Point mutations in a nanobody directed against a protein of Pseudomonas prophage PssSM-01

An arginine on a helix of the target, a protein of the Pseudomonas prophage PssSM-01, stands out from the largely hydrophobic residues beside it. This helix lies at the centre of the site covered by the designed nanobody (VHH) described here. No affinity measurements underlie this account, and both the structures and the outcomes are predictions.

Target sequence: MTEDQANYKRLLTLIEGAQWQAFTSEDGFALRALLLVGYIVTTVTGDGRTRLALTVKGTHYLNALRSEP

Starting nanobody sequence: EVQLVESGGGLVQPGGSLTLSCAASGFTVRNNPMAWYRQAPGKKRELVAGILSARFTVYMDSVKGRFTISRDNAKNSVYLQMNSLRAEDTAVYYCATVPLSGDPFEDVTAKFLWGQGTLVTVSS

The two are predicted to dock like this:
């Protein structure tokens, strides 16, 4: 697994677990990349807050990364 | 003013090749993720290929091995090399990015910046 793949695995895992507080300003490029390729989406909750969620494609990619030794 | 301008589309026979170009202005391709999307008549716009980092690209399954996304930071441009073209590759091809913002969580939708599109027709 490359360093880039490991970083995307980390971010997707955090999004899966709703762990927004773990993101830093240095994650902005990678998050925009995941949005751009359709692995994550933004949603708006009932209280008006923006949240991130995995798409079906994002979930499949995360599962593939977890299957690598 | 930020802008993406695609070029290189045209008419090509099945099995042929074509190179699409996307020139960016107002921002750098080095500092932004970049992707190619396509939209065939009557279909939803779909991802073709993306550059997620300097060494990490993704492709839709139907184009793997035939298409290559690349970028040239000195020319501030992104390319899509398309080989072994098929009729089903006929579409308008769009270059796209999600521009840098001060807070990636403030926008309820991805703010995609799109080019105007360039038409690729694969026909006998």
């Amino acid at each position: 697994m490359t360093e880039d793949q490991a970083n995307y695995k980390r971010l997707l895992t955090l999004i899966e677990g709703a762990q927004w507080q773990a993101f830093t300003s240095e994650d902005g490029f990678a998050l925009r990349a995941l949005l751009l390729v359709g692995y994550i989406v933004t949603t708006v909750t009932g209280d008006g807050r923006t949240r991130l969620a995995l798409t079906v494609k994002g979930t499949h990619y995360l599962n593939a990364l977890r299957s690598e030794p | 003013e930020v802008q993406l301008v695609e070029s290189g589309g045209g008419l090509v026979q099945p099995g042929g090749s074509l190179t699409l170009s996307c020139a960016a202005s107002g921002f750098t391709v080095r500092n932004n993720p970049m992707a190619w999307y396509r939209q065939a008549p009557g279909k939803k716009r779909e991802l073709v290929a993306g550059i997620l980092s300097a060494r990490f690209t993704v492709y839709m399954d139907s184009v793997k091995g035939r298409f290559t996304i690349s970028r040239d930071n000195a020319k501030n441009s992104v390319y899509l090399q398309m080989n072994s073209l098929r009729a089903e590759d006929t579409a308008v091809y769009y270059c796209a990015t999600v521009p840098l913002s001060g807070d990636p969580f403030e926008d309820v939708t991805a703010k995609f910046l799109w080019g105007q599109g360039t038409l690729v027709t694969v026909s006998s």

Residues are numbered sequentially along each chain, without an antibody numbering scheme. In the starting model, binder Pro33 in CDR1 rests against target Phe29, Arg32, Ala33 and Leu36. CDR2 meets the helix bearing target Asp4, Gln5 and Tyr8, while CDR3 reaches toward target Phe23. Each mutant is made from and compared with the template, meaning the best design so far, which is initially the starting nanobody.

There is reason to expect that Val98→Glu, in CDR3, makes binding neither stronger nor weaker. Valine contacts target Arg32 and Leu36 and hydrogen-bonds to Arg32 through its backbone. Glutamate stays against Arg32 but loses the hydrogen bond and the Leu36 contact. Despite the opposite charges, no salt bridge appears, and the template keeps valine.

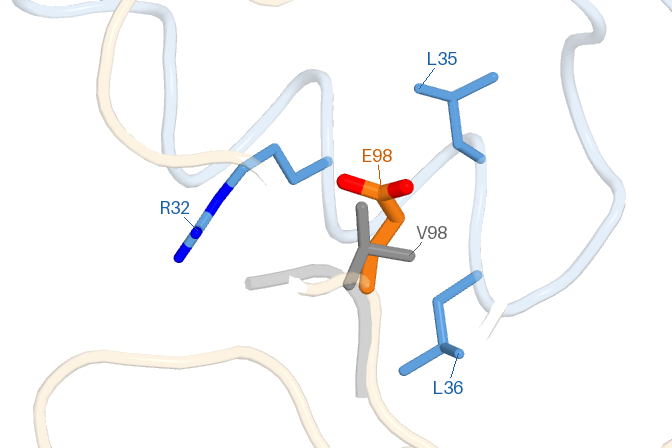
Val98→Glu with target Arg32, Leu35 and Leu36, showing the old side chain in gray, the new one in orange and target residues in blue. Here and below, any dashes link polar atoms that lie close in one sampled model; the discussion ignores those that don't recur across predictions.

After Arg30→Glu, in CDR1, the binder is predicted to hold the target about as tightly as the template does. Either side chain only grazes target Phe29, which probably explains why reversing the charge matters so little. Binder Pro104 gains a contact with target Leu31, but the mutation is not retained.

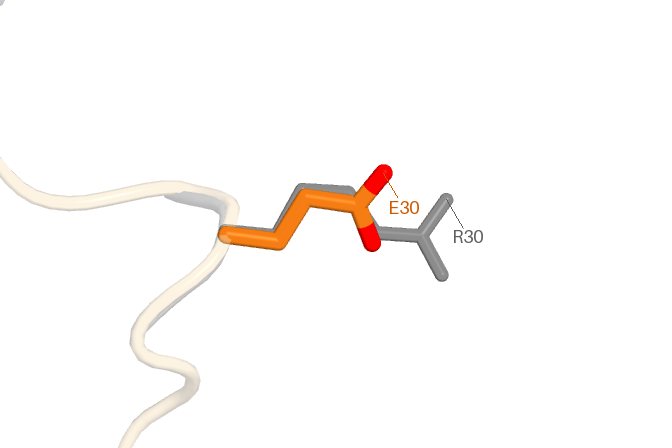
Arg30→Glu, with no target residue near enough to be drawn.

With Val58→Met in place in CDR2, the target is modelled as being engaged as well as it is by the template. Valine lies against target Val37, and the longer methionine keeps that hydrophobic contact while reaching target Tyr39 in the adjoining loop. The added reach brings no evident benefit, so valine stays.

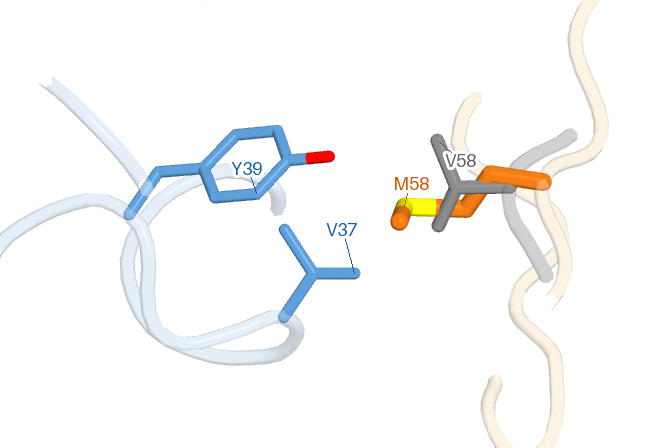
Val58→Met with target Val37 and Tyr39.

For Phe112→Ile, in CDR3, predicted binding persists unchanged relative to the template. The aromatic ring rests on target Leu35 and Leu36, whereas the smaller isoleucine scarcely reaches them, and binder Val58 also parts from target Val37. Close contact from position 112 therefore seems dispensable. The template is unaltered.

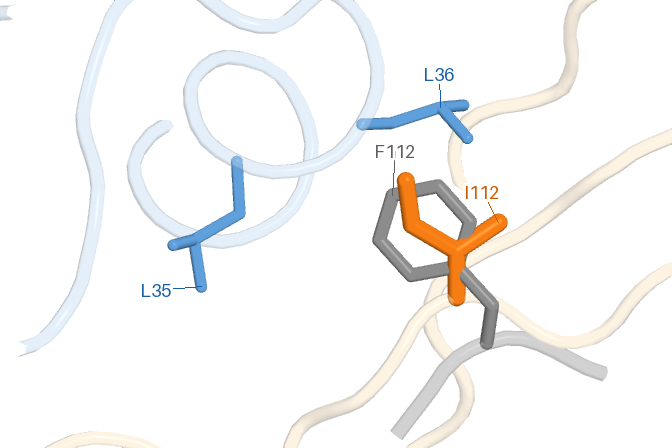
Phe112→Ile with target Leu35 and Leu36.

The Arg55→Lys mutant, altered in CDR2, is computed to be an equivalent binder. Both residues are long and positively charged, and both make only glancing contact with target Asp4 in these models. The exchange changes little at the interface and is not carried forward.

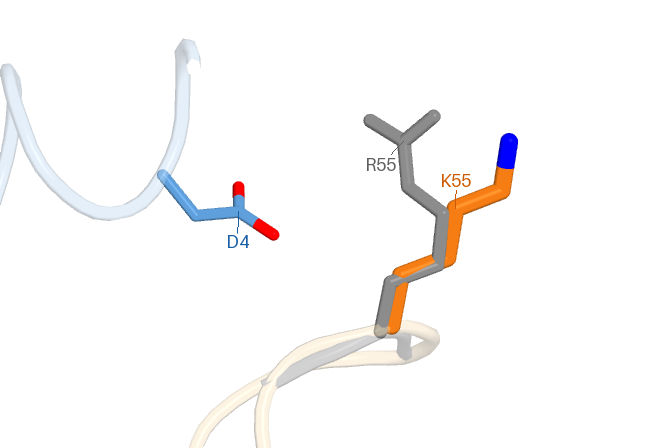
Arg55→Lys with target Asp4.

Phe56→Glu, in CDR2, is predicted to give tighter binding than the template. Phenylalanine lies against target Asp4, Gln5, Tyr8 and Tyr61. Glutamate keeps only the Gln5 contact, while binder Val58 gains one with target Tyr39. A polar side chain may suit this rather polar patch better than a hydrophobic ring, although the contacts alone do not explain the gain. This mutant becomes the template.

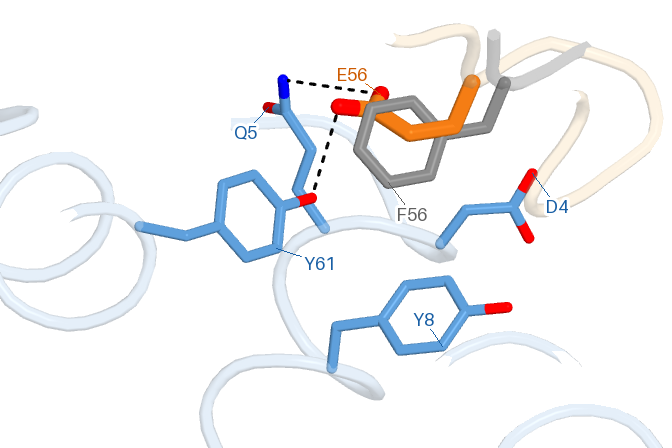
Phe56→Glu with target Asp4, Gln5, Tyr8 and Tyr61.

Pro33→Trp, in CDR1, is expected to make binding much weaker. Proline fits against target Phe29, Arg32, Ala33 and Leu36. Tryptophan still touches Phe29 and Ala33 and adds a hydrogen bond to the Phe29 backbone, but loses Arg32 and Leu36. Binder Glu56 also shifts from target Gln5 to Tyr61, and binder Val58 leaves target Tyr39. The bulky indole probably cannot sit along the helix as the compact proline ring does, and proline is kept.

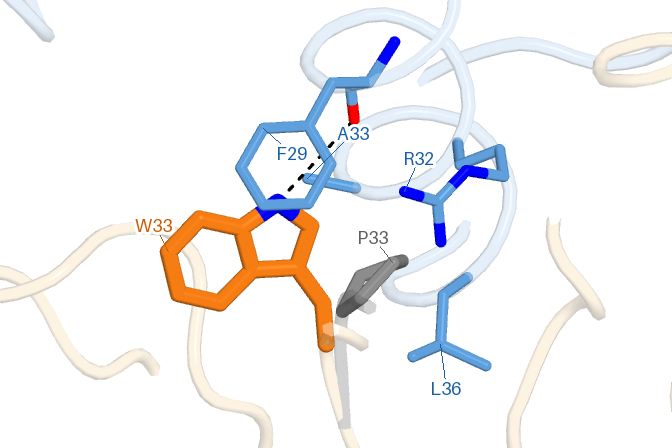
Pro33→Trp with target Phe29, Arg32, Ala33 and Leu36.

After Glu56→Lys, the modelled binder holds the target more loosely than the template does. Glutamate contacts target Gln5, whereas lysine merely brushes target Tyr61, and the contact between binder Val58 and target Tyr39 disappears. A long, flexible cation may settle poorly at this CDR2 position, even with target Asp4 in the vicinity. Glutamate remains.

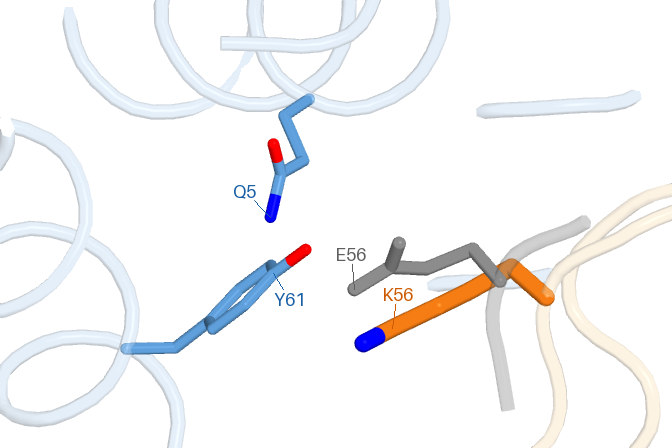
Glu56→Lys with target Gln5 and Tyr61.

With Leu100→Tyr in CDR3, predicted engagement of the target matches that of the template. Leucine has only marginal contact with target Arg32 in the current template, and tyrosine lies more fully against it. Aromatic rings often pair well with arginine, but no advantage emerges here and the mutation is set aside.

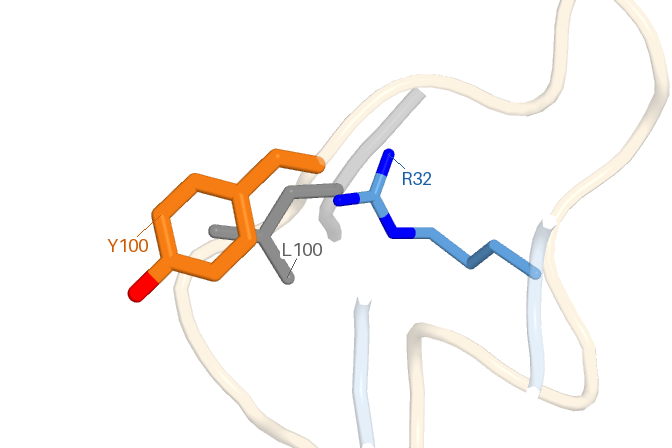
Leu100→Tyr with target Arg32.

For Pro99→Arg, in CDR3, computed binding improves relative to the template. Neither residue does more than skim target Arg32, and the contact changes occur elsewhere. Binder Leu100 gains target Leu35, and binder Glu56 gains target Tyr8 while approaching the like-charged Asp4. Binder Val98 loses its contact and backbone hydrogen bond with target Arg32, and binder Val58 loses target Tyr39. Removing proline's backbone constraint may let the loop resettle, but these mixed changes establish no clear cause. Arg99 joins Glu56 in the template.

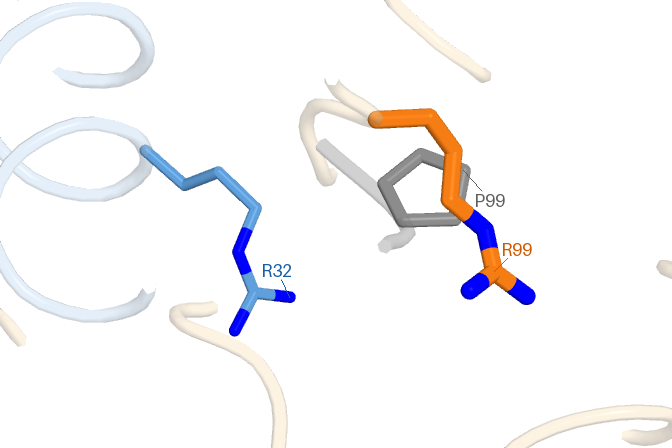
Pro99→Arg with target Arg32.

The Pro33→Leu mutant is predicted to be an impaired binder. Leucine preserves the CDR1 contacts with target Phe29 and Ala33 but gives up Arg32 and Leu36. Binder Glu56 loses a hydrogen bond to target Thr2 and moves away from Asp4. New contacts from binder Ser53, Val98 and Pro104 to target Asp4, Arg32 and Phe23, respectively, do not compensate. Hydrophobicity alone appears unable to replace the shape of proline, which stays in the template.

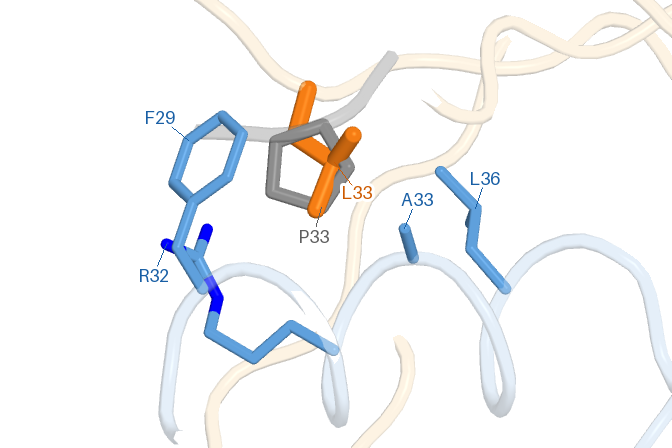
Pro33→Leu with target Phe29, Arg32, Ala33 and Leu36.

Ala110→Thr, in CDR3, gives predicted binding indistinguishable from that of the template. Threonine keeps alanine's contact with target Leu35 and extends to Thr42 on a target strand. Binder Val98 trades target Leu35 for Arg32, and binder Phe105 gains target Phe23 and Thr24. There seems to be room for a slightly larger residue but no reward for it, so alanine is retained.

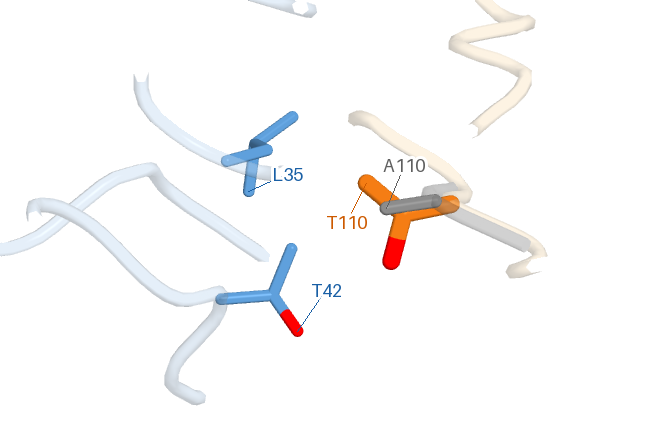
Ala110→Thr with target Leu35 and Thr42.

There is reason to expect that Phe105→Arg, in CDR3, makes binding stronger. In the current template, phenylalanine contacts target Trp20 and Gln21. Arginine keeps both, adds target Phe23 and hydrogen-bonds to Gln21 through its own backbone. Binder Pro104 also meets Phe23, and binder Val98 regains its contact and backbone hydrogen bond with target Arg32 while leaving Leu35. Backbone hydrogen bonds from binder Asn31 to target Arg32 and from binder Leu52 to target Tyr8 are lost. Arginine may suit this aromatic patch because it can lie along rings while leaving its charge accessible to water. The mutation enters the template.

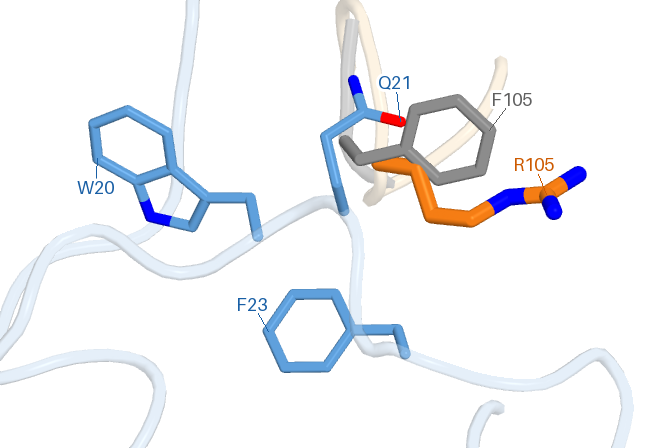
Phe105→Arg with target Trp20, Gln21 and Phe23.

After Pro33→Gln, the binder is expected to hold the target more loosely than the template does. Glutamine keeps target Phe29, Arg32 and Ala33 and hydrogen-bonds to the Phe29 backbone, yet loses Leu36. CDR3 gains contacts with target Leu31 and Leu35 and a salt bridge from binder Asp107 to target Arg49. In CDR2, binder Leu52 leaves target Tyr8, and binder Glu56 leaves target Thr2 and Gln5. Tryptophan, leucine and glutamine all forfeit Leu36, suggesting that proline's fit against this residue matters. Proline is kept.

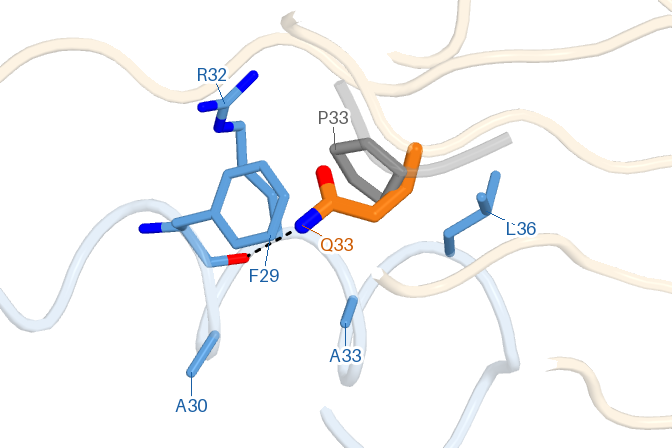
Pro33→Gln with target Phe29, Ala30, Arg32, Ala33 and Leu36.

With Val108→Ala in CDR3, the target is predicted to be engaged as well as it is by the template. Valine lies against Arg51 and Leu52 on a target strand, and alanine loses these contacts. Both form a backbone-to-backbone hydrogen bond with target Thr50, so main-chain pairing may count for more here than the side chain. The template keeps valine.

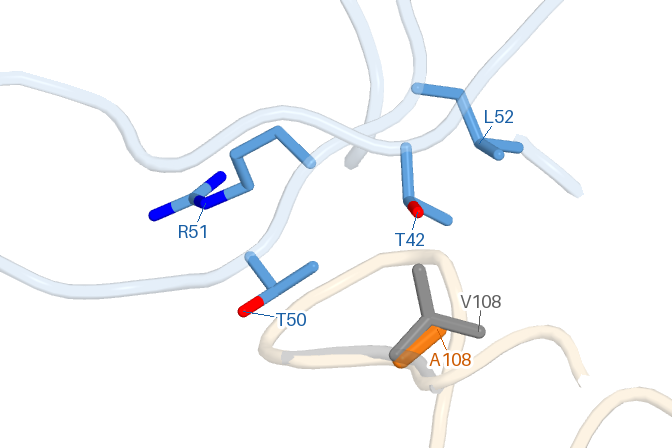
Val108→Ala with target Thr42, Thr50, Arg51 and Leu52.

For Glu56→His, in CDR2, modelled binding is essentially unchanged. Glutamate hydrogen-bonds to target Thr2 and contacts Asp4, Gln5 and Tyr8, with its charge close to that of Asp4. Histidine keeps only Tyr8 and hydrogen-bonds to target Tyr61 instead. Relief of charge repulsion may offset the lost contacts, and a negative charge is apparently not required. Glutamate is retained.

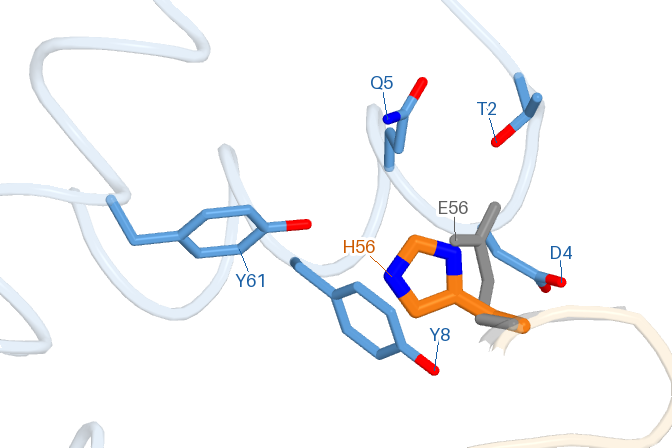
Glu56→His with target Thr2, Asp4, Gln5, Tyr8 and Tyr61.

The best design overall carries Phe56→Glu, Pro99→Arg and Phe105→Arg. It is predicted to bind far better than the starting nanobody, and its interface is modelled with confidence.

Final nanobody sequence: EVQLVESGGGLVQPGGSLTLSCAASGFTVRNNPMAWYRQAPGKKRELVAGILSARETVYMDSVKGRFTISRDNAKNSVYLQMNSLRAEDTAVYYCATVRLSGDPREDVTAKFLWGQGTLVTVSS

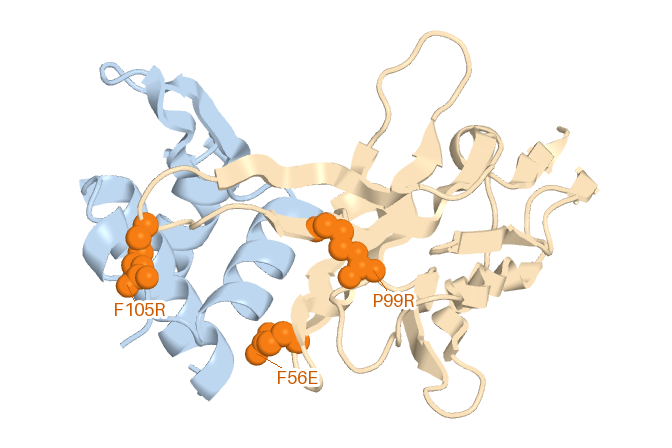
The whole final complex, with the target in pale blue, the binder in pale orange and the side chains that differ from the start as orange spheres.

The predictions favor a binder that fits closely along the target helix from Phe29 to Val37, with compact proline at binder position 33. Around it, binder Ala35, Leu47, Leu52, Val58, Val98, Leu100, Ala110 and Phe112 cover the helix with nonpolar side chains. Binder Asn32 and the Val98 backbone hydrogen-bond to target Arg32, and binder Tyr37 to the backbone of target Leu36. Several of these positions are never varied, so their importance is inferred from the model alone.

On one flank, the predictions favor a polar residue of moderate size at binder position 56, either glutamate or histidine, facing the target's N-terminal helix. In CDR3 they favor arginine over proline at position 99, possibly through loop conformation, and arginine over phenylalanine at 105, against target Trp20, Gln21 and Phe23. Binder residues 106 to 108 follow the target strand from Arg49 to Leu52, with backbone hydrogen bonds and a salt bridge from binder Glu106 to target Arg49. The choices to avoid are larger residues at binder position 33, especially tryptophan, and phenylalanine or lysine at 56. The larger side chains tried at 58, 100 and 110 add contact without improving predicted binding.